The target is bacterial cyclic pyranopterin monophosphate synthase: MQTQMIDVGAKETTRREATASGAIRMKPETAQMTQSATLPKGNALETARVAAILAAKNTPQIIPLCHPLLLSGVDCDFEIDLENGVITATASVRCSGQTGVEMEALTAVSAALLTIYDMTKGVDETLEIENIVLRKKTGGKSGDFVRV

The starting binder is a 126-residue nanobody (VHH): EVQLVESGGGLVQPGGSLRLSCAASGFTFSLSNMYWVRQAPGKGLEWVATIGAAFNKTYYVDSVKGRFTISRDNAKKSLYLQMNSLRAEDTAVYYCARGNLIVVSSGALTMRIDYRGQGTLVTVSS

This is the structural model for those sequences.
Amino acid sequence: MQTQMIDVGAKETTRREATASGAIRMKPETAQMTQSATLPKGNALETARVAAILAAKNTPQIIPLCHPLLLSGVDCDFEIDLENGVITATASVRCSGQTGVEMEALTAVSAALLTIYDMTKGVDETLEIENIVLRKKTGGKSGDFVRV
Amino acid sequence: EVQLVESGGGLVQPGGSLRLSCAASGFTFSLSNMYWVRQAPGKGLEWVATIGAAFNKTYYVDSVKGRFTISRDNAKKSLYLQMNSLRAEDTAVYYCARGNLIVVSSGALTMRIDYRGQGTLVTVSS
Repeated sequence: MQTQMIDVGAKETTRREATASGAIRMKPETAQMTQSATLPKGNALETARVAAILAAKNTPQIIPLCHPLLLSGVDCDFEIDLENGVITATASVRCSGQTGVEMEALTAVSAALLTIYDMTKGVDETLEIENIVLRKKTGGKSGDFVRV
Repeated sequence: EVQLVESGGGLVQPGGSLRLSCAASGFTFSLSNMYWVRQAPGKGLEWVATIGAAFNKTYYVDSVKGRFTISRDNAKKSLYLQMNSLRAEDTAVYYCARGNLIVVSSGALTMRIDYRGQGTLVTVSS
């Protein structure tokens, strides 16, 4: 059940990383359907993960003053709180460059949540996207990765 | 207040069976993913089994597959672990737990445990 992603790249000078999160609130039944991948439109979380990656890569086309960056990694994780009907998306984006990737992380989360919204709106009319925020931003570090 | 109370542990010989029970209260049991975790003497916590809220999907650590069965009764707000073909290596304190399911980018599933009980001791010995 446990997976490890290890960034063993050299601990180089201007590695930048940003992490953002956001949530979508829904009925508990909708969250159950999302967790079990039984929605009419299919697996919302897998689709949302792909949407997050694509959005991160295309951020300059959405956020006009962002410079194009060559991203070295995009991750998007989901935490499902069935009792409260909340799905939290957390996206981390990495690059080597002179500018941070906070807008890429925020855009990734936004696209993931919009994708979940689109795929659940046929069964739930109470959806709310909330709390899209930056969680972490780092630069100048060579690596800050160990997963248990 | 969330409470999880385990019972059913004891001393059993290798090859024997035990059934653990967990009584839950203070939360909507039917909407919770539930877990059994264990702690062998001198070791950290090890995940043993998961049962999901929807469709009762079950998952097991490899060392117990085919020997242990997790189940739930939502009407009684109870979680169970049937342990068959017990081995000395299964000796541990077993905890009932609840928490949120996490789907990570690799597609793997993990969990964040937010509550666990005080545990019930299982000793497998001759």

Residues are numbered sequentially along each chain, not by an antibody scheme. All the structures and binding outcomes here come from prediction, and none has been measured.

The site combines a target strand, rich in acidic residues from D75 to D81, with nearby helical residues including Q32, Q35, S36 and E83. The binder's CDR3 runs along the strand, where its L101 and V103 form backbone hydrogen bonds with target I80 and F78. Binder R98 and R112 make salt bridges with target E83 and E79, respectively, while CDR1 and CDR2 meet the helix around target Q35. The starting binder is the first baseline, and a mutation carries forward only if it improves the prediction.

## Trial 1: N100H

The way I see it, N100H is a large loss for predicted binding. In the baseline, N100 of CDR3 hydrogen-bonds to target E79 and fits against E79, I80 and D81. The histidine variant cannot be placed reliably, so its contacts are unknown. My inference is that a ring is too bulky to stand in for the compact amide. N100 stays.

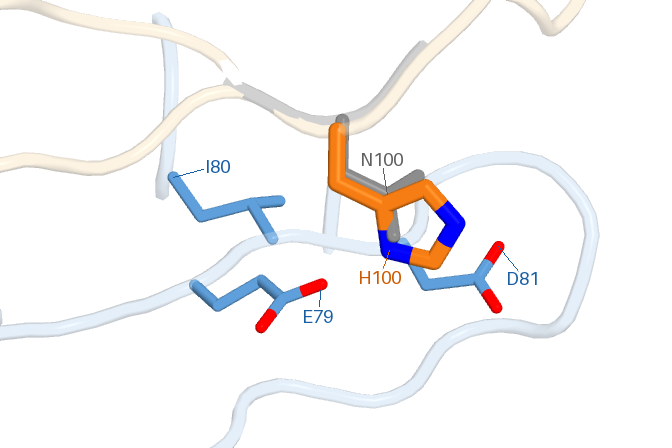
N100H beside target E79, I80 and D81, with the old side chain gray, the new one orange and target residues blue. Each close-up shows one of several predicted models, with close polar atoms joined by dashes; only those that persist from model to model count as bonds in the text.

## Trial 2: V104R

Predicted affinity with V104R is greatly improved. V104 in CDR3 rests against target D77, offering only hydrocarbon to a carboxylate. Arginine makes a salt bridge there, and that charge pairing probably drives the gain. Elsewhere, binder R112 settles against target E79, and binder S105 gives up its side-chain hydrogen bond to D77. V104R joins the baseline.

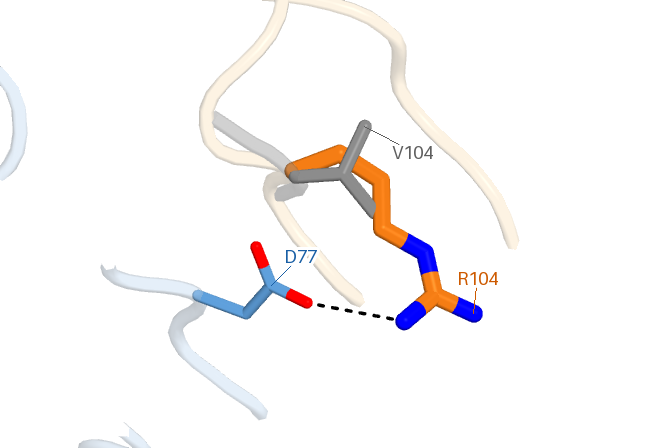
V104R shown with target D77.

## Trial 3: N33Q

Next is N33Q, and computed affinity for the target worsens sharply. N33 in CDR1 hydrogen-bonds to target Q35 and lies against L82, whereas glutamine only grazes them. The amide chemistry is the same, so I suspect the longer side chain fits this spot poorly. The baseline keeps N33.

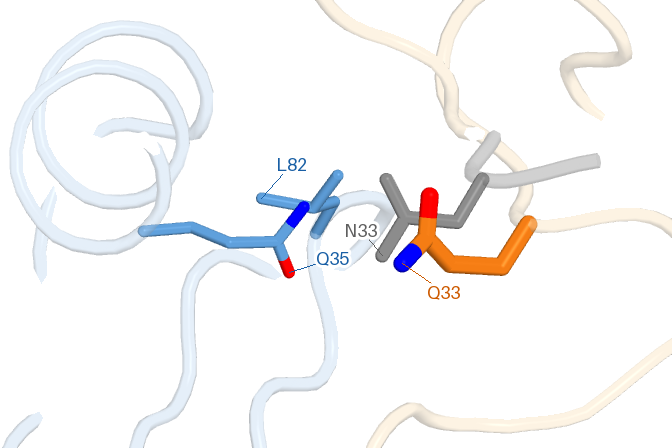
N33Q shown with target Q35 and L82.

## Trial 4: A53L

If the binder is given A53L, it will likely bind the target about as well as before. A53 in CDR2 scarcely reaches target Q32 and L82. Leucine makes fuller contact with both, but neighboring binder A54 loses its contact with Q32. The gain and loss may simply cancel, and the mutation is not kept.

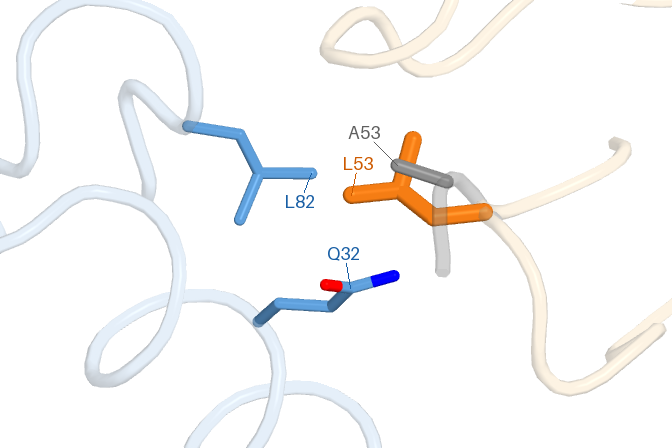
A53L next to target Q32 and L82.

## Trial 5: R112Y

With R112Y, this binder is predicted to grip the target far worse. R112 in CDR3 lies against target E79 and forms a salt bridge with it. The tyrosine variant yields no dependable bound arrangement to inspect. A neutral phenol cannot replace the charge pairing, which is the likeliest explanation, and R112 stays.

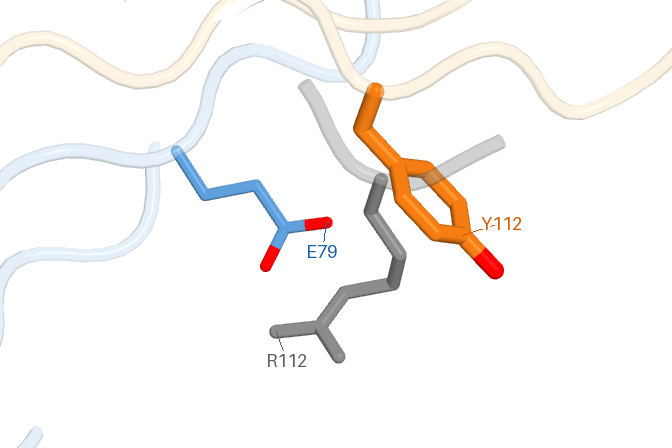
R112Y shown with target E79.

## Trial 6: L31F

Adding L31F to the binder should leave predicted binding about the same. L31 in CDR1 contacts target P28 and E83 and shares a backbone hydrogen bond with E83. Phenylalanine keeps P28 but exchanges the E83 interactions for contact with Q32. That looks like an even trade, and the baseline retains leucine.

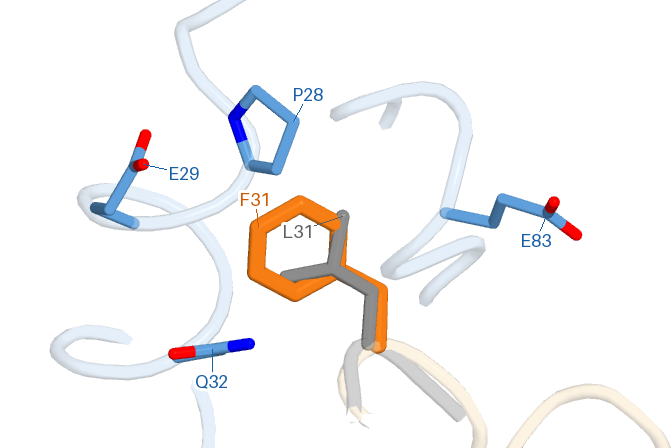
L31F among target P28, E29, Q32 and E83.

## Trial 7: N100R

As I read it, N100R is a major loss for modelled binding. A positive charge sounds attractive where asparagine hydrogen-bonds to target E79 and touches I80 and D81. However, this variant's placement is too uncertain to assign contacts. As with histidine, size may be the obstacle, and the mutation is dropped.

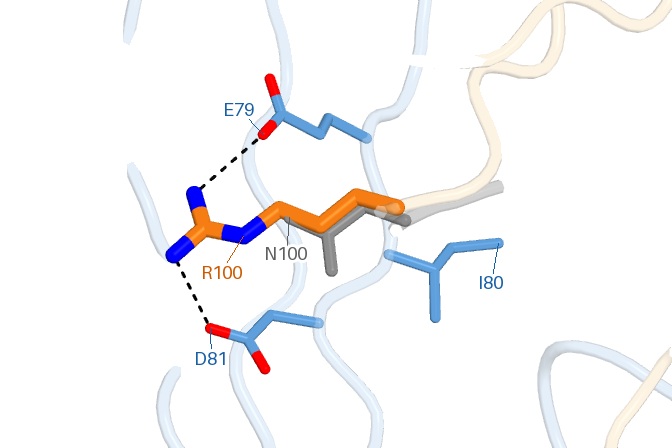
N100R beside target E79, I80 and D81.

## Trial 8: N33Y

Expected affinity with N33Y is badly compromised. Tyrosine preserves the hydrogen bond to target Q35 and the contact with L82, and it adds packing against Q35. Meanwhile, binder L31 comes away from target P28. Taken with N33Q, this suggests that CDR1 needs a short side chain here to seat properly, even when a longer one can hydrogen-bond. N33 remains.

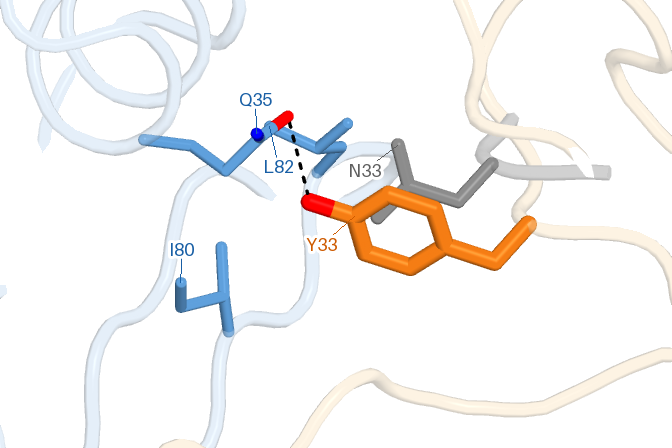
N33Y with target Q35, I80 and L82.

## Trial 9: G52L

Next is G52L, and computed affinity for the target improves sharply. This CDR2 position only brushes target Q35, whether it holds glycine or leucine, so the contacts do not explain the result. Leucine might restrict a flexible backbone or support the loop from within, but that is conjecture. The baseline now carries V104R+G52L.

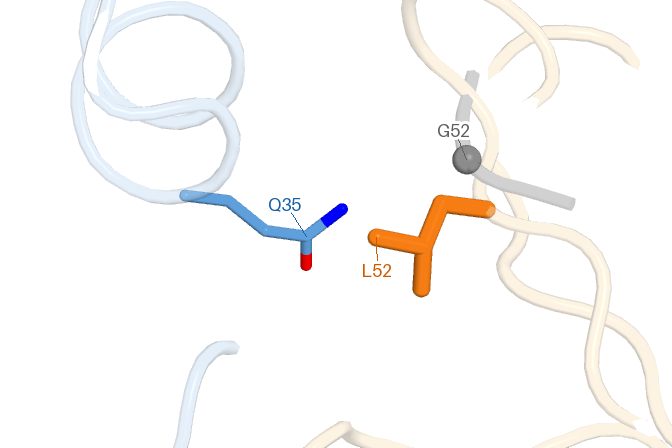
G52L shown with target Q35.

## Trial 10: N100Y

Given N100Y, the binder is expected to bind the target much worse. Tyrosine still lies against target E79 and D81, but it lacks asparagine's hydrogen bond to E79 and its contact with I80. Binder R112 also loses its packing against E79. The large ring plausibly disturbs a closely fitted polar cluster, and it is not carried forward.

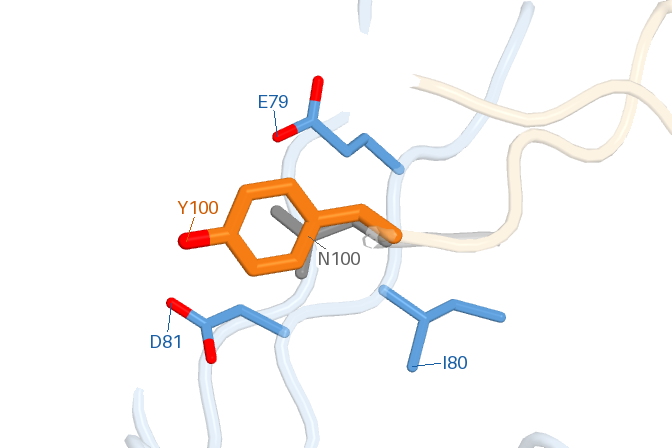
N100Y next to target E79, I80 and D81.

## Trial 11: F55D

With F55D, this binder is predicted to grip the target better. F55 in CDR2 touches target S36 and T38, while aspartate touches only S36. Both target residues are small and carry hydroxyl groups, so a polar neighbor may suit them better than a partly exposed aromatic ring. No new hydrogen bond appears to support that reading, though. The baseline becomes V104R+G52L+F55D.

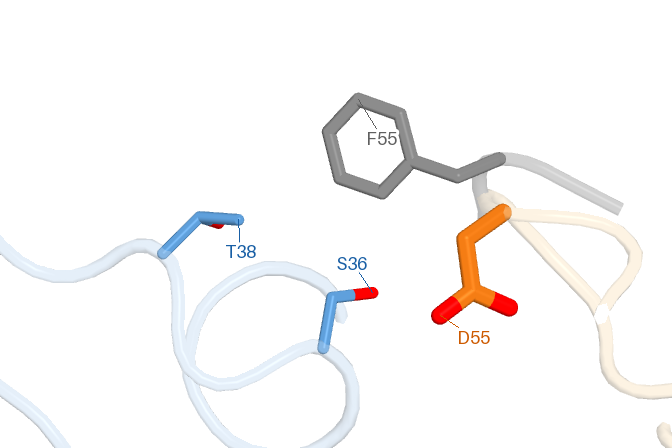
F55D beside target S36 and T38.

## Trial 12: L101M

Adding L101M should make binding weaker, according to the prediction. Like leucine, methionine at this CDR3 position leans on target Q35 and keeps the backbone hydrogen bond with I80. The unchanged contacts offer no explanation. Perhaps branched leucine fits more snugly, or costs less to immobilize than a flexible methionine. L101 stays.

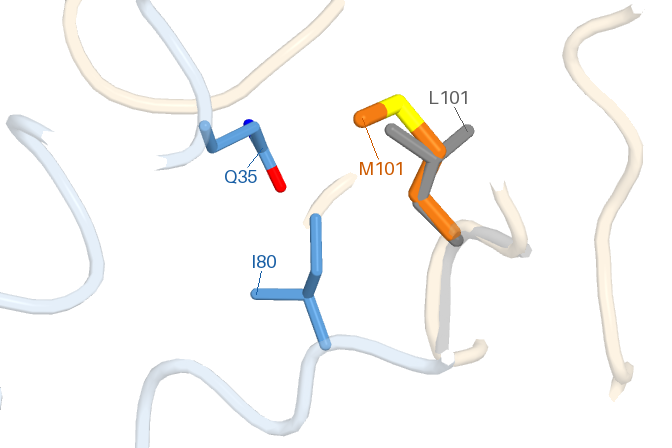
L101M with target Q35 and I80.

## Trial 13: I102Y

To my eye, I102Y is a large loss for predicted binding. I102 in CDR3 rests on target E79. Tyrosine does too and adds a hydrogen bond, while binder V103 gains contact with target L45. However, binder R112 no longer packs against E79, as also happens with N100Y. Crowding around that glutamate may outweigh the added contacts. The baseline keeps isoleucine.

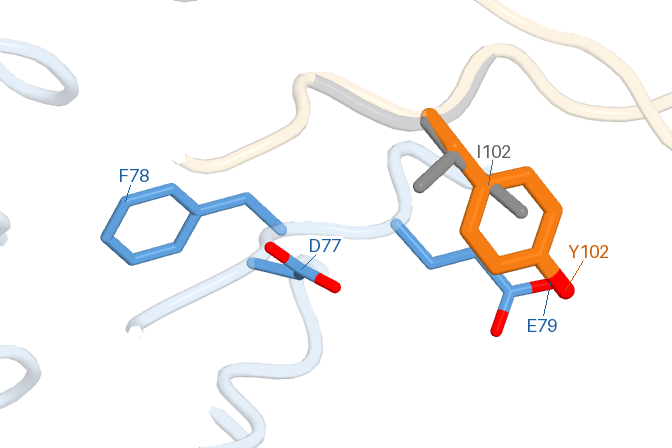
I102Y alongside target D77, F78 and E79.

## Trial 14: N100R

On the baseline that now includes G52L+F55D, modelled affinity with N100R is severely compromised. This time arginine has a defined position, touching target E79, I80 and D81 and replacing asparagine's hydrogen bond with salt bridges to E79 and D81. Those contacts look favorable and do not account for the loss. Histidine, tyrosine and arginine are all larger than asparagine, so I infer that fit matters more than charge here. N100 is retained.

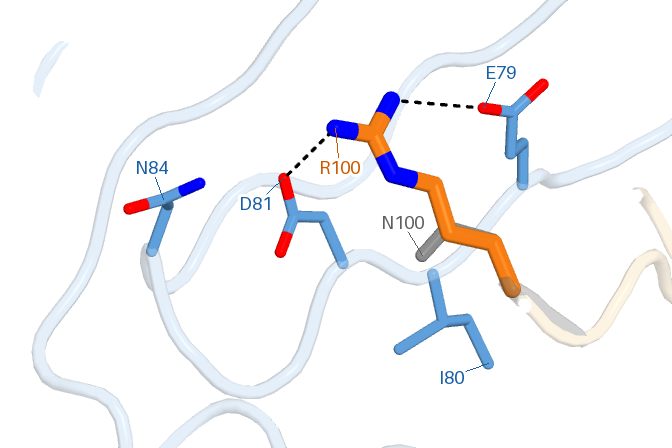
N100R among target E79, I80, D81 and N84.

## Trial 15: L101Y

Next is L101Y, and computed affinity for the target falls steeply. Tyrosine retains leucine's contact with target Q35 and its backbone hydrogen bond with I80, leaving no visible cause. With methionine also faring worse, my guess is that leucine's particular shape suits this spot between the target's helix and strand. The baseline is unchanged.

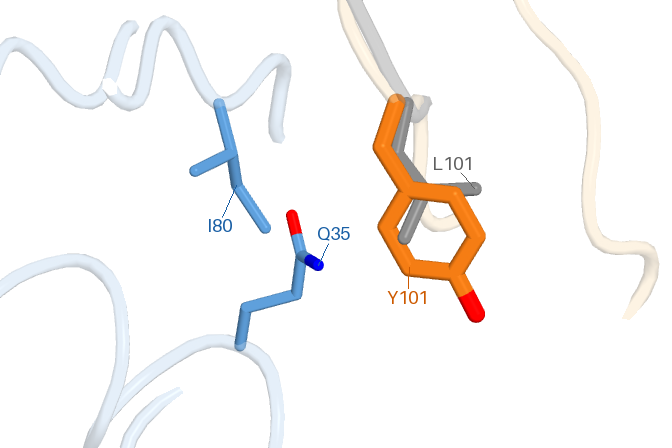
L101Y beside target Q35 and I80.

## Trial 16: S105R

If the binder is given S105R, it is expected to bind the target worse. S105 in CDR3 sits against target D75, hydrogen-bonds to the backbone of C76, and uses its own backbone to bond with D77. Arginine loses these interactions and only skims target R49, D75 and D77. Binder V103 and R104 gain packing against target L45 and D77, respectively, but apparently not enough to replace serine's short-range bonds. S105 stays.

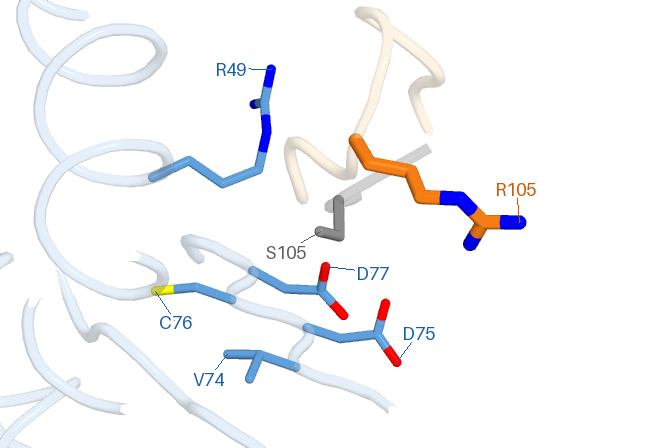
S105R with target R49, V74, D75, C76 and D77.

## The resulting design

The best design is V104R+G52L+F55D, which has a confidently modelled interface and is predicted to bind far better than the start: EVQLVESGGGLVQPGGSLRLSCAASGFTFSLSNMYWVRQAPGKGLEWVATILAADNKTYYVDSVKGRFTISRDNAKKSLYLQMNSLRAEDTAVYYCARGNLIVRSSGALTMRIDYRGQGTLVTVSS

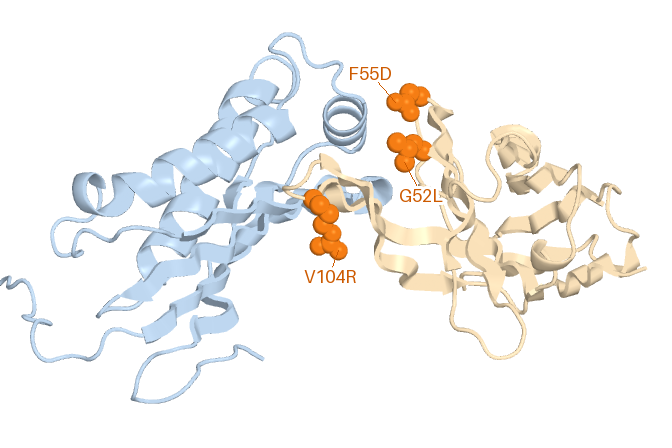
The whole final complex, with the target pale blue, the binder pale orange and the side chains of V104R+G52L+F55D as orange spheres.

## What this target wants

The predictions favor a CDR3 that pairs with the target's acidic strand through the backbones of binder L101 and V103, with positive charges at particular positions. Binder R104 meets target D77 and binder R112 meets target E79, and arginine does far better than the alternative tried at each. Binder R98 also pairs with target E83, though no trial tests it.

Elsewhere, the predictions favor small polar side chains for close hydrogen bonds: binder N100 with target E79, binder S105 with the target C76 backbone, and binder N33 with target Q35. They prefer branched aliphatic residues at binder L101 and I102. In CDR2, they favor leucine over glycine at 52, for reasons the contacts leave open, and aspartate over phenylalanine at 55. The larger hydrophobic residues tried at binder 31 and 53 make little difference.

The changes to avoid, by these predictions, are larger side chains at binder 33, 100 and 105, methionine at 101, and tyrosine at 101, 102 or 112. Around target E79 especially, a new hydrogen bond or salt bridge can accompany much weaker predicted binding, so consider whether a side chain fits before relying on the bonds it could add.